# An antibody Fv on a clostridial DUF1659 domain: interface notes

One lysine dominates this site. It sits in a loop of a DUF1659 domain-containing protein from Clostridia, and both chains of the antibody crowd around it. Every structure and binding change here is computed by a model that scores predicted interfaces; none is measured.

Target: MAVTESSKVSVLRLKFAVGETSGGDIKYKRKDIKNVKADATKEDVYAVGKALSDLLETKADVIAKVDEADLEKSM

Starting design, heavy chain (HC) then light chain (LC): VH: EVKLVESGGGLVKPGGSLKLSCAASGFTISSSIISWVRQTPEKRLEWVATIFPKGGMIYSLDSVKGRFTFFRDNARNTLYLQMSSLRSEDTAMYFCSRSRGGSPKSYWGQGTLVTVSS VL: DVLMTQTPLSLPVGLGDQASISCRSSQSVAQWDGTNFLEWYLQKPGQSPKLLIYKASNRASGVPDRFSGSGSGTDFTLKISRVEAEDLGVYYCFQDLYQSSTFGGGTKLEIK

In silico complex, binder last:
Amino acid sequence: MAVTESSKVSVLRLKFAVGETSGGDIKYKRKDIKNVKADATKEDVYAVGKALSDLLETKADVIAKVDEADLEKSM
Amino acid sequence: EVKLVESGGGLVKPGGSLKLSCAASGFTISSSIISWVRQTPEKRLEWVATIFPKGGMIYSLDSVKGRFTFFRDNARNTLYLQMSSLRSEDTAMYFCSRSRGGSPKSYWGQGTLVTVSS
Amino acid sequence: DVLMTQTPLSLPVGLGDQASISCRSSQSVAQWDGTNFLEWYLQKPGQSPKLLIYKASNRASGVPDRFSGSGSGTDFTLKISRVEAEDLGVYYCFQDLYQSSTFGGGTKLEIK
Repeated sequence: MAVTESSKVSVLRLKFAVGETSGGDIKYKRKDIKNVKADATKEDVYAVGKALSDLLETKADVIAKVDEADLEKSM
Repeated sequence: EVKLVESGGGLVKPGGSLKLSCAASGFTISSSIISWVRQTPEKRLEWVATIFPKGGMIYSLDSVKGRFTFFRDNARNTLYLQMSSLRSEDTAMYFCSRSRGGSPKSYWGQGTLVTVSS
Repeated sequence: DVLMTQTPLSLPVGLGDQASISCRSSQSVAQWDGTNFLEWYLQKPGQSPKLLIYKASNRASGVPDRFSGSGSGTDFTLKISRVEAEDLGVYYCFQDLYQSSTFGGGTKLEIK
């Protein structure tokens, strides 16, 4: 019985520190860049994220690649 | 109690190197935003760098890029600033601080003096 | 880099007087949601800077309510409603929006 992925999407996420929670953890706002190829390497995604952060001229804290897929049972 | 203690300052000739430490107690440095700020002999404050947690982004003055590097030692709860190719304009009291990102609290160390002189 | 211009450079006051310090930035320090990344610090002689105001108008923890910040975009003001001796020192504004953060040149608050 195989399980397969479907509806796979990937985004480049920039996270910006904007405050703290009551527990002292950093609060973030995010900006997502859609249409990232799911098989893009983490090195390439990071390089693009760094370049975009530089173009925005503001401080981004975190560069992330976020991958999402539905899991489906196949016959 | 939250504390930051800078150390490693001293007298060095132009072109020399120096390693500063920012030791933290009362909080975990690996999950904190840390900035370096220096104060010149003329009492001007100059932001040097902001280092985001856990391998996050590092932003710094253009004039120190390639000469100043930063790394964390989580076991010692300490952030290091490795300075190289030092110039006379790098002469300042160097502070590390915990904050940035709109926090209602800011903690600063007492500073460590760096003097770059022939 | 964003230039932060403070006026006046020196502000002599009597104890109990109101003091007002201006900070102007060469570019807006407001993020896309309108939040101003503008801070005010006080440095007393021989001490590290101490945060007074963050996000232009919010008092930091433990800061007395006689301190207030106002303004947006490029023009900001710090007011002290009744100056006390412990308020003397140098005040700095600071923008932390851009990848290079910048301080103003400082305003020395002193007894006239």

Numbering runs sequentially along each chain. Binder residues carry HC or LC; all others belong to the target.

The lysine is Lys59. In the starting model, HC Trp47, Thr50, Phe52 and Tyr59 lie against it, LC Asp96 forms a salt bridge with it, and LC Ser101 hydrogen-bonds to it. Around this center, HC Arg98 pairs with Glu20, LC Asp33 pairs with Lys29, and HC Pro53 covers Ile26.

## CDR-L3 and the Lys59 loop

The first variant combines HC Y59Q in CDR-H2 with LC Q99S in CDR-L3. HC Tyr59 rests on Lys59 and Ala60, and its side chain hydrogen-bonds to the Ala60 backbone. LC Gln99 reaches Ser53 and the backbone of Thr58, and pairs backbone to backbone with Glu57. Relative to the working design, the pair is likely strongly detrimental to binding the target. The model settles on no reliable interface, so there are no new contacts to read. Both replacements are smaller, and probably reach less of the loop. The working design stays as it is.

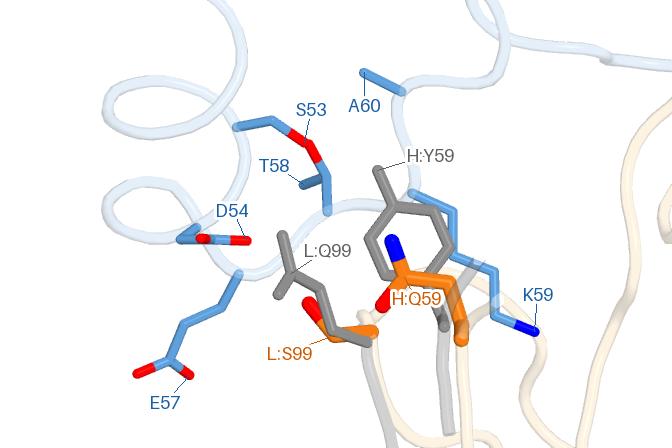
HC Y59Q and LC Q99S near Ser53, Glu57, Thr58, Lys59 and Ala60, with old side chains gray, new ones orange and target residues blue. Throughout, dashed lines are the polar contacts of just the one model drawn; the description keeps to bonds found in a majority of the models.

The next variant carries HC S31A in CDR-H1 with LC D96H and LC Y98I in CDR-L3. HC Ser31 only grazes Ile26. LC Asp96 holds its salt bridge with Lys59, while LC Tyr98 covers Glu57 and hydrogen-bonds to Lys59 through its backbone. Scored against the target, the variant has a large predicted loss in affinity. Again no dependable pose emerges. Losing the negative charge of LC Asp96 opposite Lys59 is a plausible cause, though the three edits are not separated. None is kept.

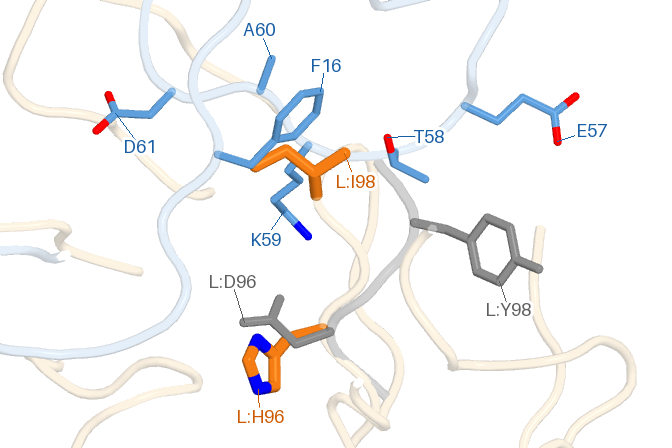
LC D96H and LC Y98I, laid onto the earlier design's pose, near Glu57, Thr58, Lys59 and Asp61.

Here LC D33S in CDR-L1 joins LC S101N in CDR-L3. LC Asp33 forms the salt bridge with Lys29, and LC Ser101 hydrogen-bonds to Lys59. Against the working design, the variant likely loses on binding by a wide margin. The predicted interface is too uncertain to list contacts. Serine carries no charge to pair with Lys29, which may contribute. The working design is unchanged.

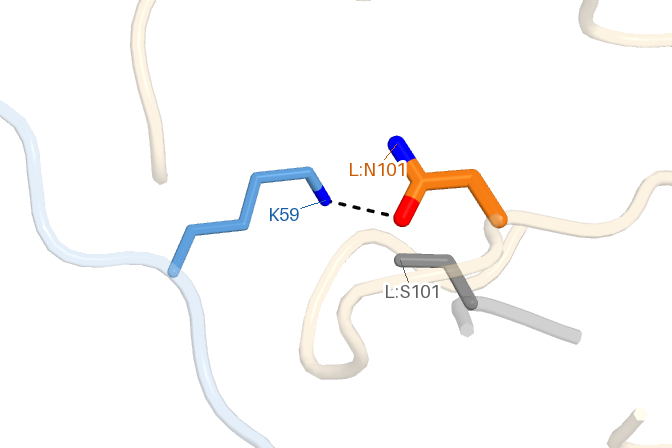
LC S101N beside Lys59.

HC P53F in CDR-H2 is tried with LC Q99D. HC Pro53 lies on Ile26; LC Gln99 makes the hydrogen bonds to Ser53, Glu57 and Thr58 described above. The combination appears highly detrimental to binding in the model. It gives no trustworthy pose. An aspartate near Glu57 brings like charges together, a likely problem, but the larger HC Phe53 could matter too. Both edits are dropped.

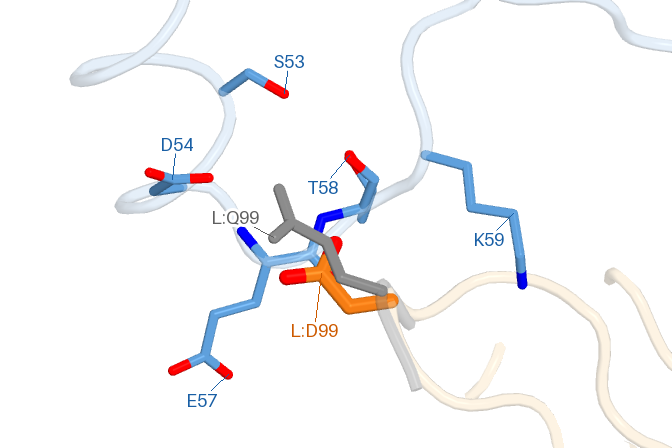
LC Q99D near Ser53, Asp54, Glu57, Thr58 and Lys59.

## From Lys29 to Glu20

This variant has three replacements: HC S31L, HC P53L and LC D33E. HC Ser31 sits at the edge of Ile26, HC Pro53 covers that same residue, and LC Asp33 pairs with Lys29. Probably, the trio leaves the binder binding the target more tightly. Yet the new side chains show little direct contact: HC Leu31 still only skirts Ile26, HC Leu53 has no steady partner, and LC Glu33 sits loosely by Lys29. The visible gain is next door, where LC Trp32 now lies against Val18 and Lys29. The contacts do not say which edit helps. All three carry forward into the working design.

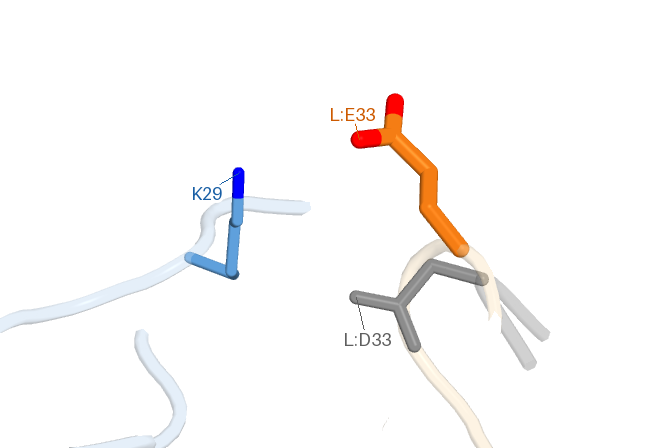
LC D33E beside Lys29.

HC R98D in CDR-H3 is paired with LC L97Y in CDR-L3. In the working design HC Arg98 lies loosely near Glu20 and Gly24, and LC Leu97 rests on Thr58. Relative to that design, the variant is likely strongly detrimental to binding the target. No settled interface is predicted. Aspartate would place a negative charge near Glu20, where arginine offers a positive one; that probably hurts, though the bulkier LC Tyr97 is not ruled out. Neither edit is adopted.

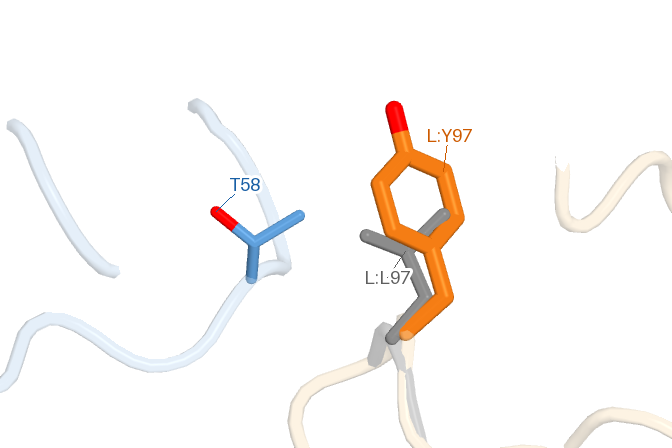
LC L97Y, laid onto the earlier design's pose, beside Thr58.

## CDR-H2 and the strand at Asp61

HC F52W and HC M57V both alter CDR-H2. HC Phe52 lies against Lys59 and Asp61, while HC Met57 covers Lys50 and Ile63. Scored against the target, the variant shows a large predicted loss in affinity. HC Trp52 shifts to Asp61 and Val62, leaving Lys59, and HC Val57 makes only slight contact with Ala60 and Asp61. LC Leu97 gains a backbone-to-backbone hydrogen bond with Lys59. Valine is shorter than methionine, so the lost reach to Lys50 and Ile63 is a likely cost. The working design stands.

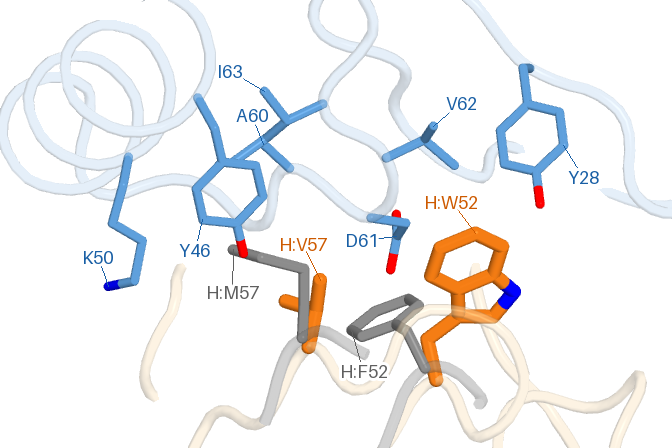
HC F52W and HC M57V near Lys50, Ala60, Asp61, Val62 and Ile63.

## CDR-L1 beside Val18

LC F37Y in CDR-L1 comes with LC S101T in CDR-L3. LC Phe37 lies on Val18, and LC Ser101 hydrogen-bonds to Lys59. Against the working design, this variant likely loses heavily on binding. Both new residues keep those contacts, but HC Thr50 comes off Lys59 and LC Leu97 comes off Thr58. The added hydroxyl of tyrosine may suit nonpolar Val18 poorly, but the contacts do not fully explain so large a drop. Neither replacement is kept.

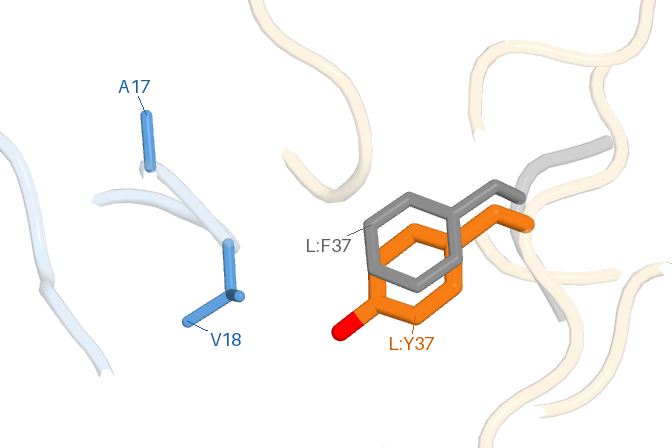
LC F37Y near Ala17 and Val18.

LC W32L in CDR-L1 is combined with LC Y98W. LC Trp32 spans Phe16, Val18, Lys29 and Lys31; LC Tyr98 covers Glu57 and hydrogen-bonds to Lys59 through its backbone. The pair appears severely detrimental to binding, by prediction. The model cannot place the binder with confidence. Leucine is much smaller than tryptophan and probably leaves part of that surface uncovered. The working design does not change.

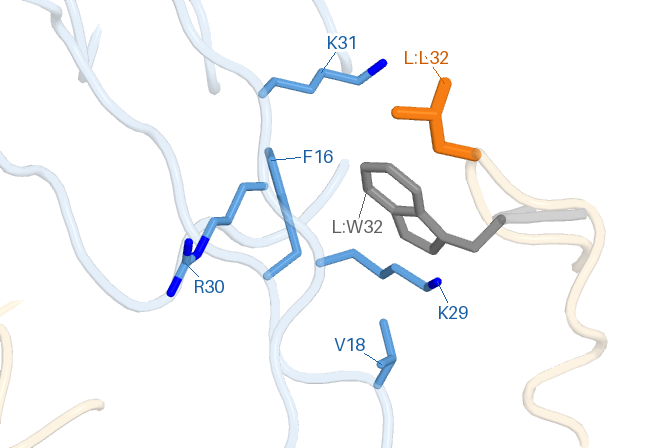
LC W32L, laid onto the earlier design's pose, near Phe16, Val18, Lys29 and Lys31.

## CDR-H2, CDR-H3 and the Thr58–Lys59 turn

HC Y59S is tested with LC L97R. HC Tyr59 hydrogen-bonds to Ser53 and to the Ala60 backbone while lying on Lys59; LC Leu97 rests on Thr58. Probably, the variant leaves the binder binding the target far less tightly. HC Ser59 keeps only the Lys59 contact. LC Arg97 hydrogen-bonds to the Glu57 backbone, and its own backbone bonds to Thr58. HC Trp47, HC Pro104 and LC Gln31 gain contacts, but HC Gly101 loses its backbone pairing with Gly19. Serine is probably too short to replace tyrosine's hydrogen bonds. Both edits are set aside.

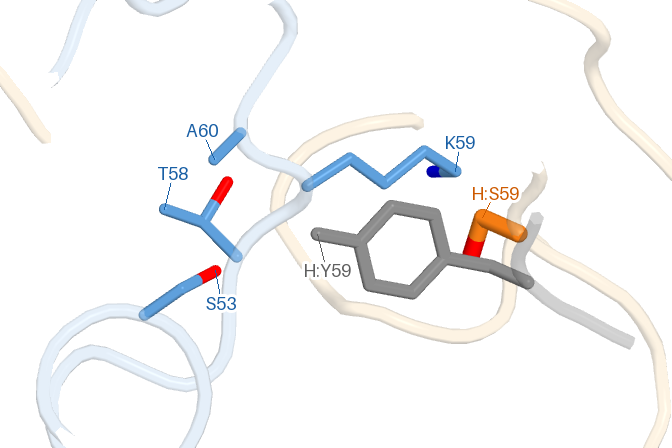
HC Y59S near Ser53, Lys59 and Ala60.

Two neighbors in CDR-H3 change together: HC R100I and HC G101R. HC Arg100 places its positive charge close to that of Lys59, and HC Gly101 pairs backbone to backbone with Gly19. Relative to the working design, the variant is likely beneficial for binding the target. HC Ile100 now covers Ile26. HC Arg101 keeps the Gly19 pairing, and its side chain adds hydrogen bonds to Thr58 and to the backbones of Ala17 and Lys59. HC Gly55 also gains a backbone hydrogen bond to Tyr46. Relief of the like-charge clash and the new hydrogen bonds both fit the result, but the edits are not separated. Both join the working design.

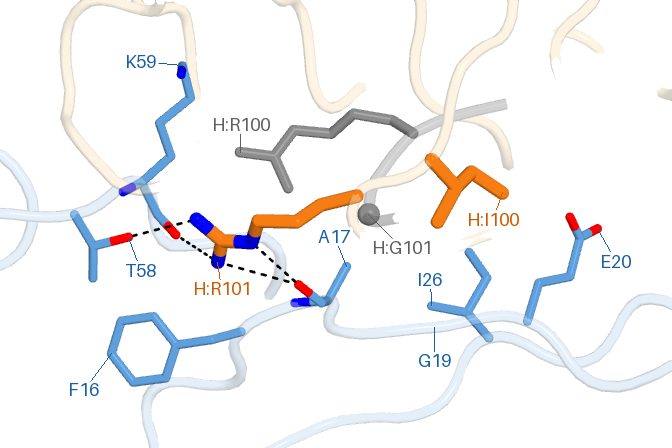
HC R100I and HC G101R near Ala17, Gly19, Ile26, Thr58 and Lys59.

HC Y59H, HC S103T in CDR-H3 and LC Y98K form the next variant. HC Tyr59 lies on Lys59 and hydrogen-bonds to the Ala60 backbone, HC Ser103 hydrogen-bonds to Glu20, and LC Tyr98 covers Glu57 and bonds to Lys59 through its backbone. Scored against the target, the trio has a clear predicted loss in affinity. HC His59 keeps its contacts and adds a hydrogen bond to Asp61; HC Thr103 lies on Gly19 and Glu20; LC Lys98 forms a salt bridge with Glu57. But HC Trp47, Thr50 and Phe52 all come away from Lys59, and that lost cover is the likely price. The working design remains.

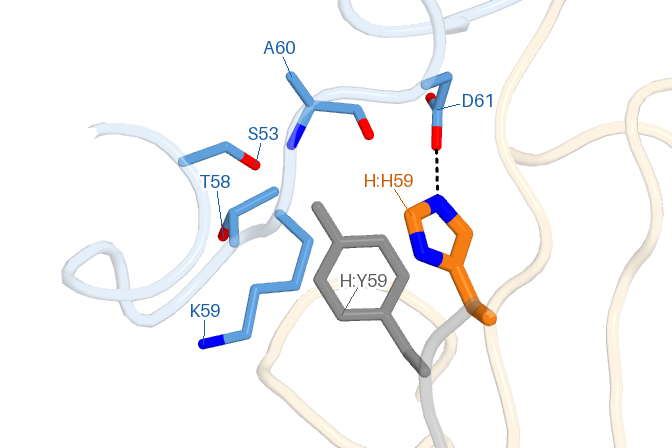
HC Y59H near Ser53, Lys59, Ala60 and Asp61.

## Lys29 and the Gly19 strand

HC L31S is joined by LC Q31D and LC W32F in CDR-L1. HC Leu31 and LC Gln31 have no steady target contact, whereas LC Trp32 covers Phe16, Val18, Lys29 and Thr58. Against the working design, the variant likely loses on binding, and by a lot. LC Asp31 gains a salt bridge with Lys29, but LC Phe32 touches only Lys31. HC Gly55 also loses Tyr46. The smaller phenylalanine probably cannot cover what tryptophan covers, and the new charge pair does not make up for it. No edit carries over.

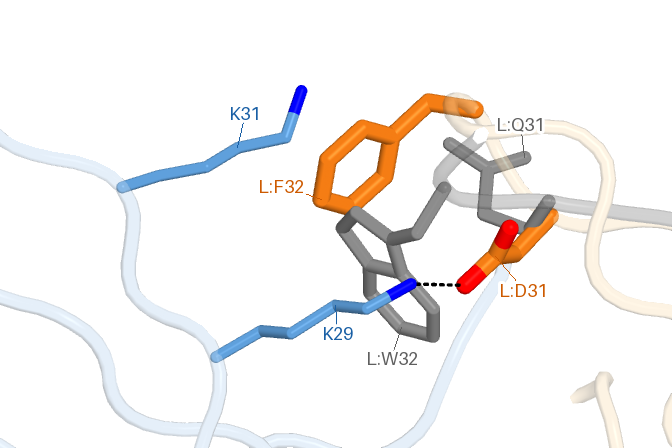
LC Q31D and LC W32F near Lys29 and Lys31, with the old binder laid onto the new pose.

HC G55P in CDR-H2 accompanies HC R101Y in CDR-H3. HC Gly55 hydrogen-bonds to Tyr46 through its backbone; HC Arg101 supplies the bonds to Ala17, Gly19, Thr58 and Lys59. The variant appears strongly detrimental to binding in the model. The binder takes a different pose, in which HC Pro55 has no steady contact and HC Tyr101 lies on Val18 and Lys27. Tyrosine probably cannot replace arginine's several hydrogen bonds, but the proline may also contribute. The working design is retained.

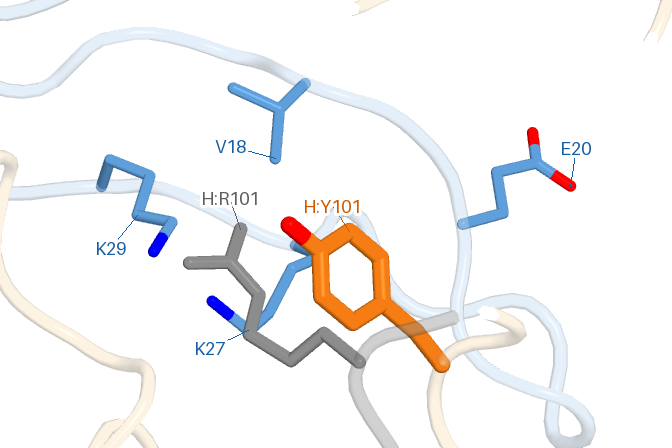
HC R101Y near Val18 and Lys27, with the old binder laid onto the new pose.

## Glu57, Lys59 and Asp61

LC Y98W returns, now with LC S101A. LC Tyr98 covers Glu57 and bonds to Lys59 through its backbone; LC Ser101 hydrogen-bonds to Lys59. Probably, the pair leaves the binder binding the target much less tightly. LC Trp98 keeps both of the tyrosine's contacts, while LC Ala101 makes only faint contact with Lys59. Alanine has no hydroxyl for that hydrogen bond, a likely part of the loss. Neither edit is taken up.

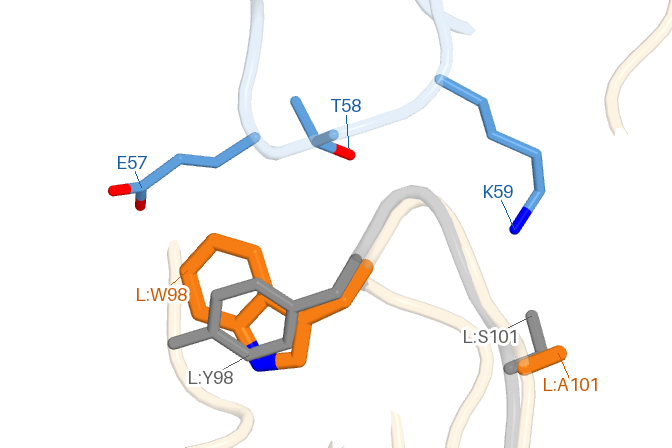
LC Y98W and LC S101A near Glu57, Thr58 and Lys59.

HC L53A in CDR-H2 is paired with LC Y98F. HC Leu53 has no steady target contact, and LC Tyr98 holds Glu57 and Lys59 as before. Relative to the working design, the variant is likely highly detrimental to binding the target. HC Ala53 still touches nothing steadily. LC Phe98 stays on Glu57 but loses the backbone bond to Lys59, while HC Thr50 leaves Lys59 and HC Gly55 leaves Tyr46. These scattered losses probably matter, but they do not single out either edit. Both are discarded.

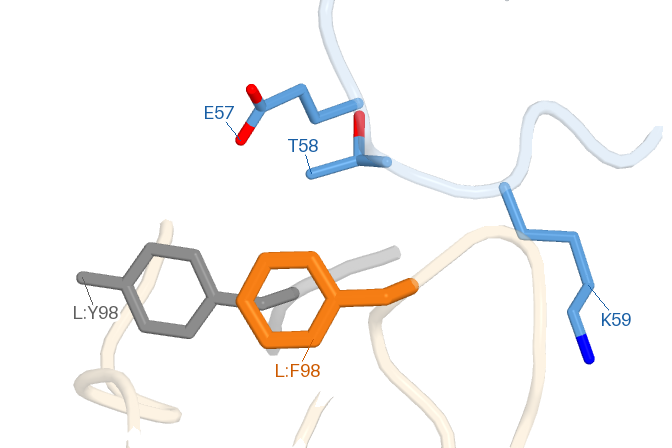
LC Y98F near Glu57, Thr58 and Lys59.

HC F52R meets LC W32Y. HC Phe52 lies against Lys59 and Asp61, and LC Trp32 covers Phe16, Val18, Lys29 and Thr58. Scored against the target, this variant has a large predicted loss in affinity. HC Arg52 hydrogen-bonds to the Asp61 backbone but leaves Lys59, and LC Tyr32 no longer reaches Thr58. HC Gly55 loses Tyr46 as well. Arginine's positive charge is probably a poor substitute for phenylalanine beside Lys59. The working design is kept.

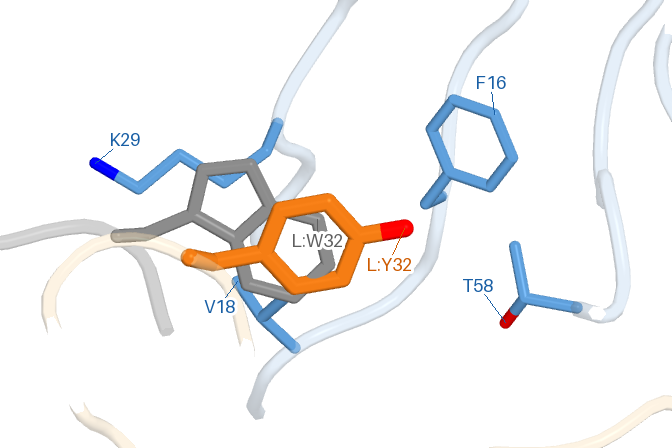
LC W32Y near Phe16, Val18, Lys29 and Thr58.

## The best design and what this target wants

The best design is the working design reached with HC R100I and HC G101R. It differs from the start by HC S31L, P53L, R100I and G101R and by LC D33E, and it is predicted to bind far better than the start.

Final design, heavy chain then light chain: VH: EVKLVESGGGLVKPGGSLKLSCAASGFTISLSIISWVRQTPEKRLEWVATIFLKGGMIYSLDSVKGRFTFFRDNARNTLYLQMSSLRSEDTAMYFCSRSIRGSPKSYWGQGTLVTVSS VL: DVLMTQTPLSLPVGLGDQASISCRSSQSVAQWEGTNFLEWYLQKPGQSPKLLIYKASNRASGVPDRFSGSGSGTDFTLKISRVEAEDLGVYYCFQDLYQSSTFGGGTKLEIK

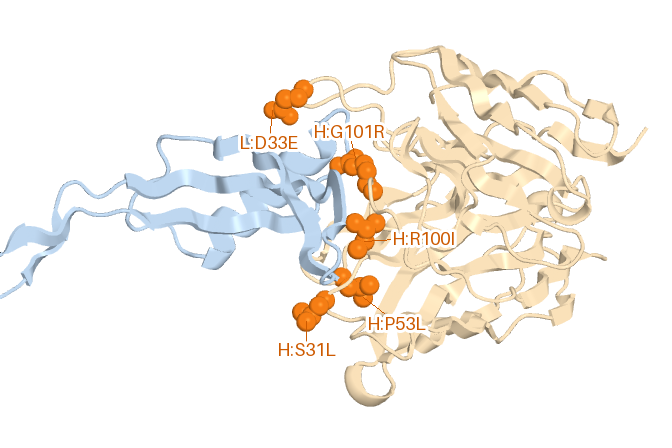
The whole final complex, with the target pale blue, the binder pale orange and the side chains that differ from the start as orange spheres.

The predictions favor enclosing Lys59 from both chains. LC Asp96 supplies the negative charge and LC Ser101 a small hydroxyl; asparagine, threonine and alanine at LC 101 all sit in losing variants. HC Phe52 and HC Tyr59 favor aromatic side chains, though tryptophan at HC 52 fares poorly too. LC Tyr98 is best left alone: isoleucine, tryptophan, lysine and phenylalanine all appear in losing combinations.

On the Val18 and Lys29 side, the model favors a full tryptophan at LC 32, since leucine, phenylalanine and tyrosine all accompany large losses. An acidic LC 33 suits Lys29, and glutamate there forms a salt bridge in the final model. Along the Gly19 strand, HC Arg101 offers hydrogen bonds, HC Ile100 a nonpolar contact with Ile26, and HC Arg98 a positive charge for Glu20.

What to avoid, by the same predictions, is a short side chain at HC 57 or LC 99, acid close to Glu20 or Glu57, and positive charge facing Lys59 without a partner. Because every variant combines edits, these are leanings rather than proven single-residue effects.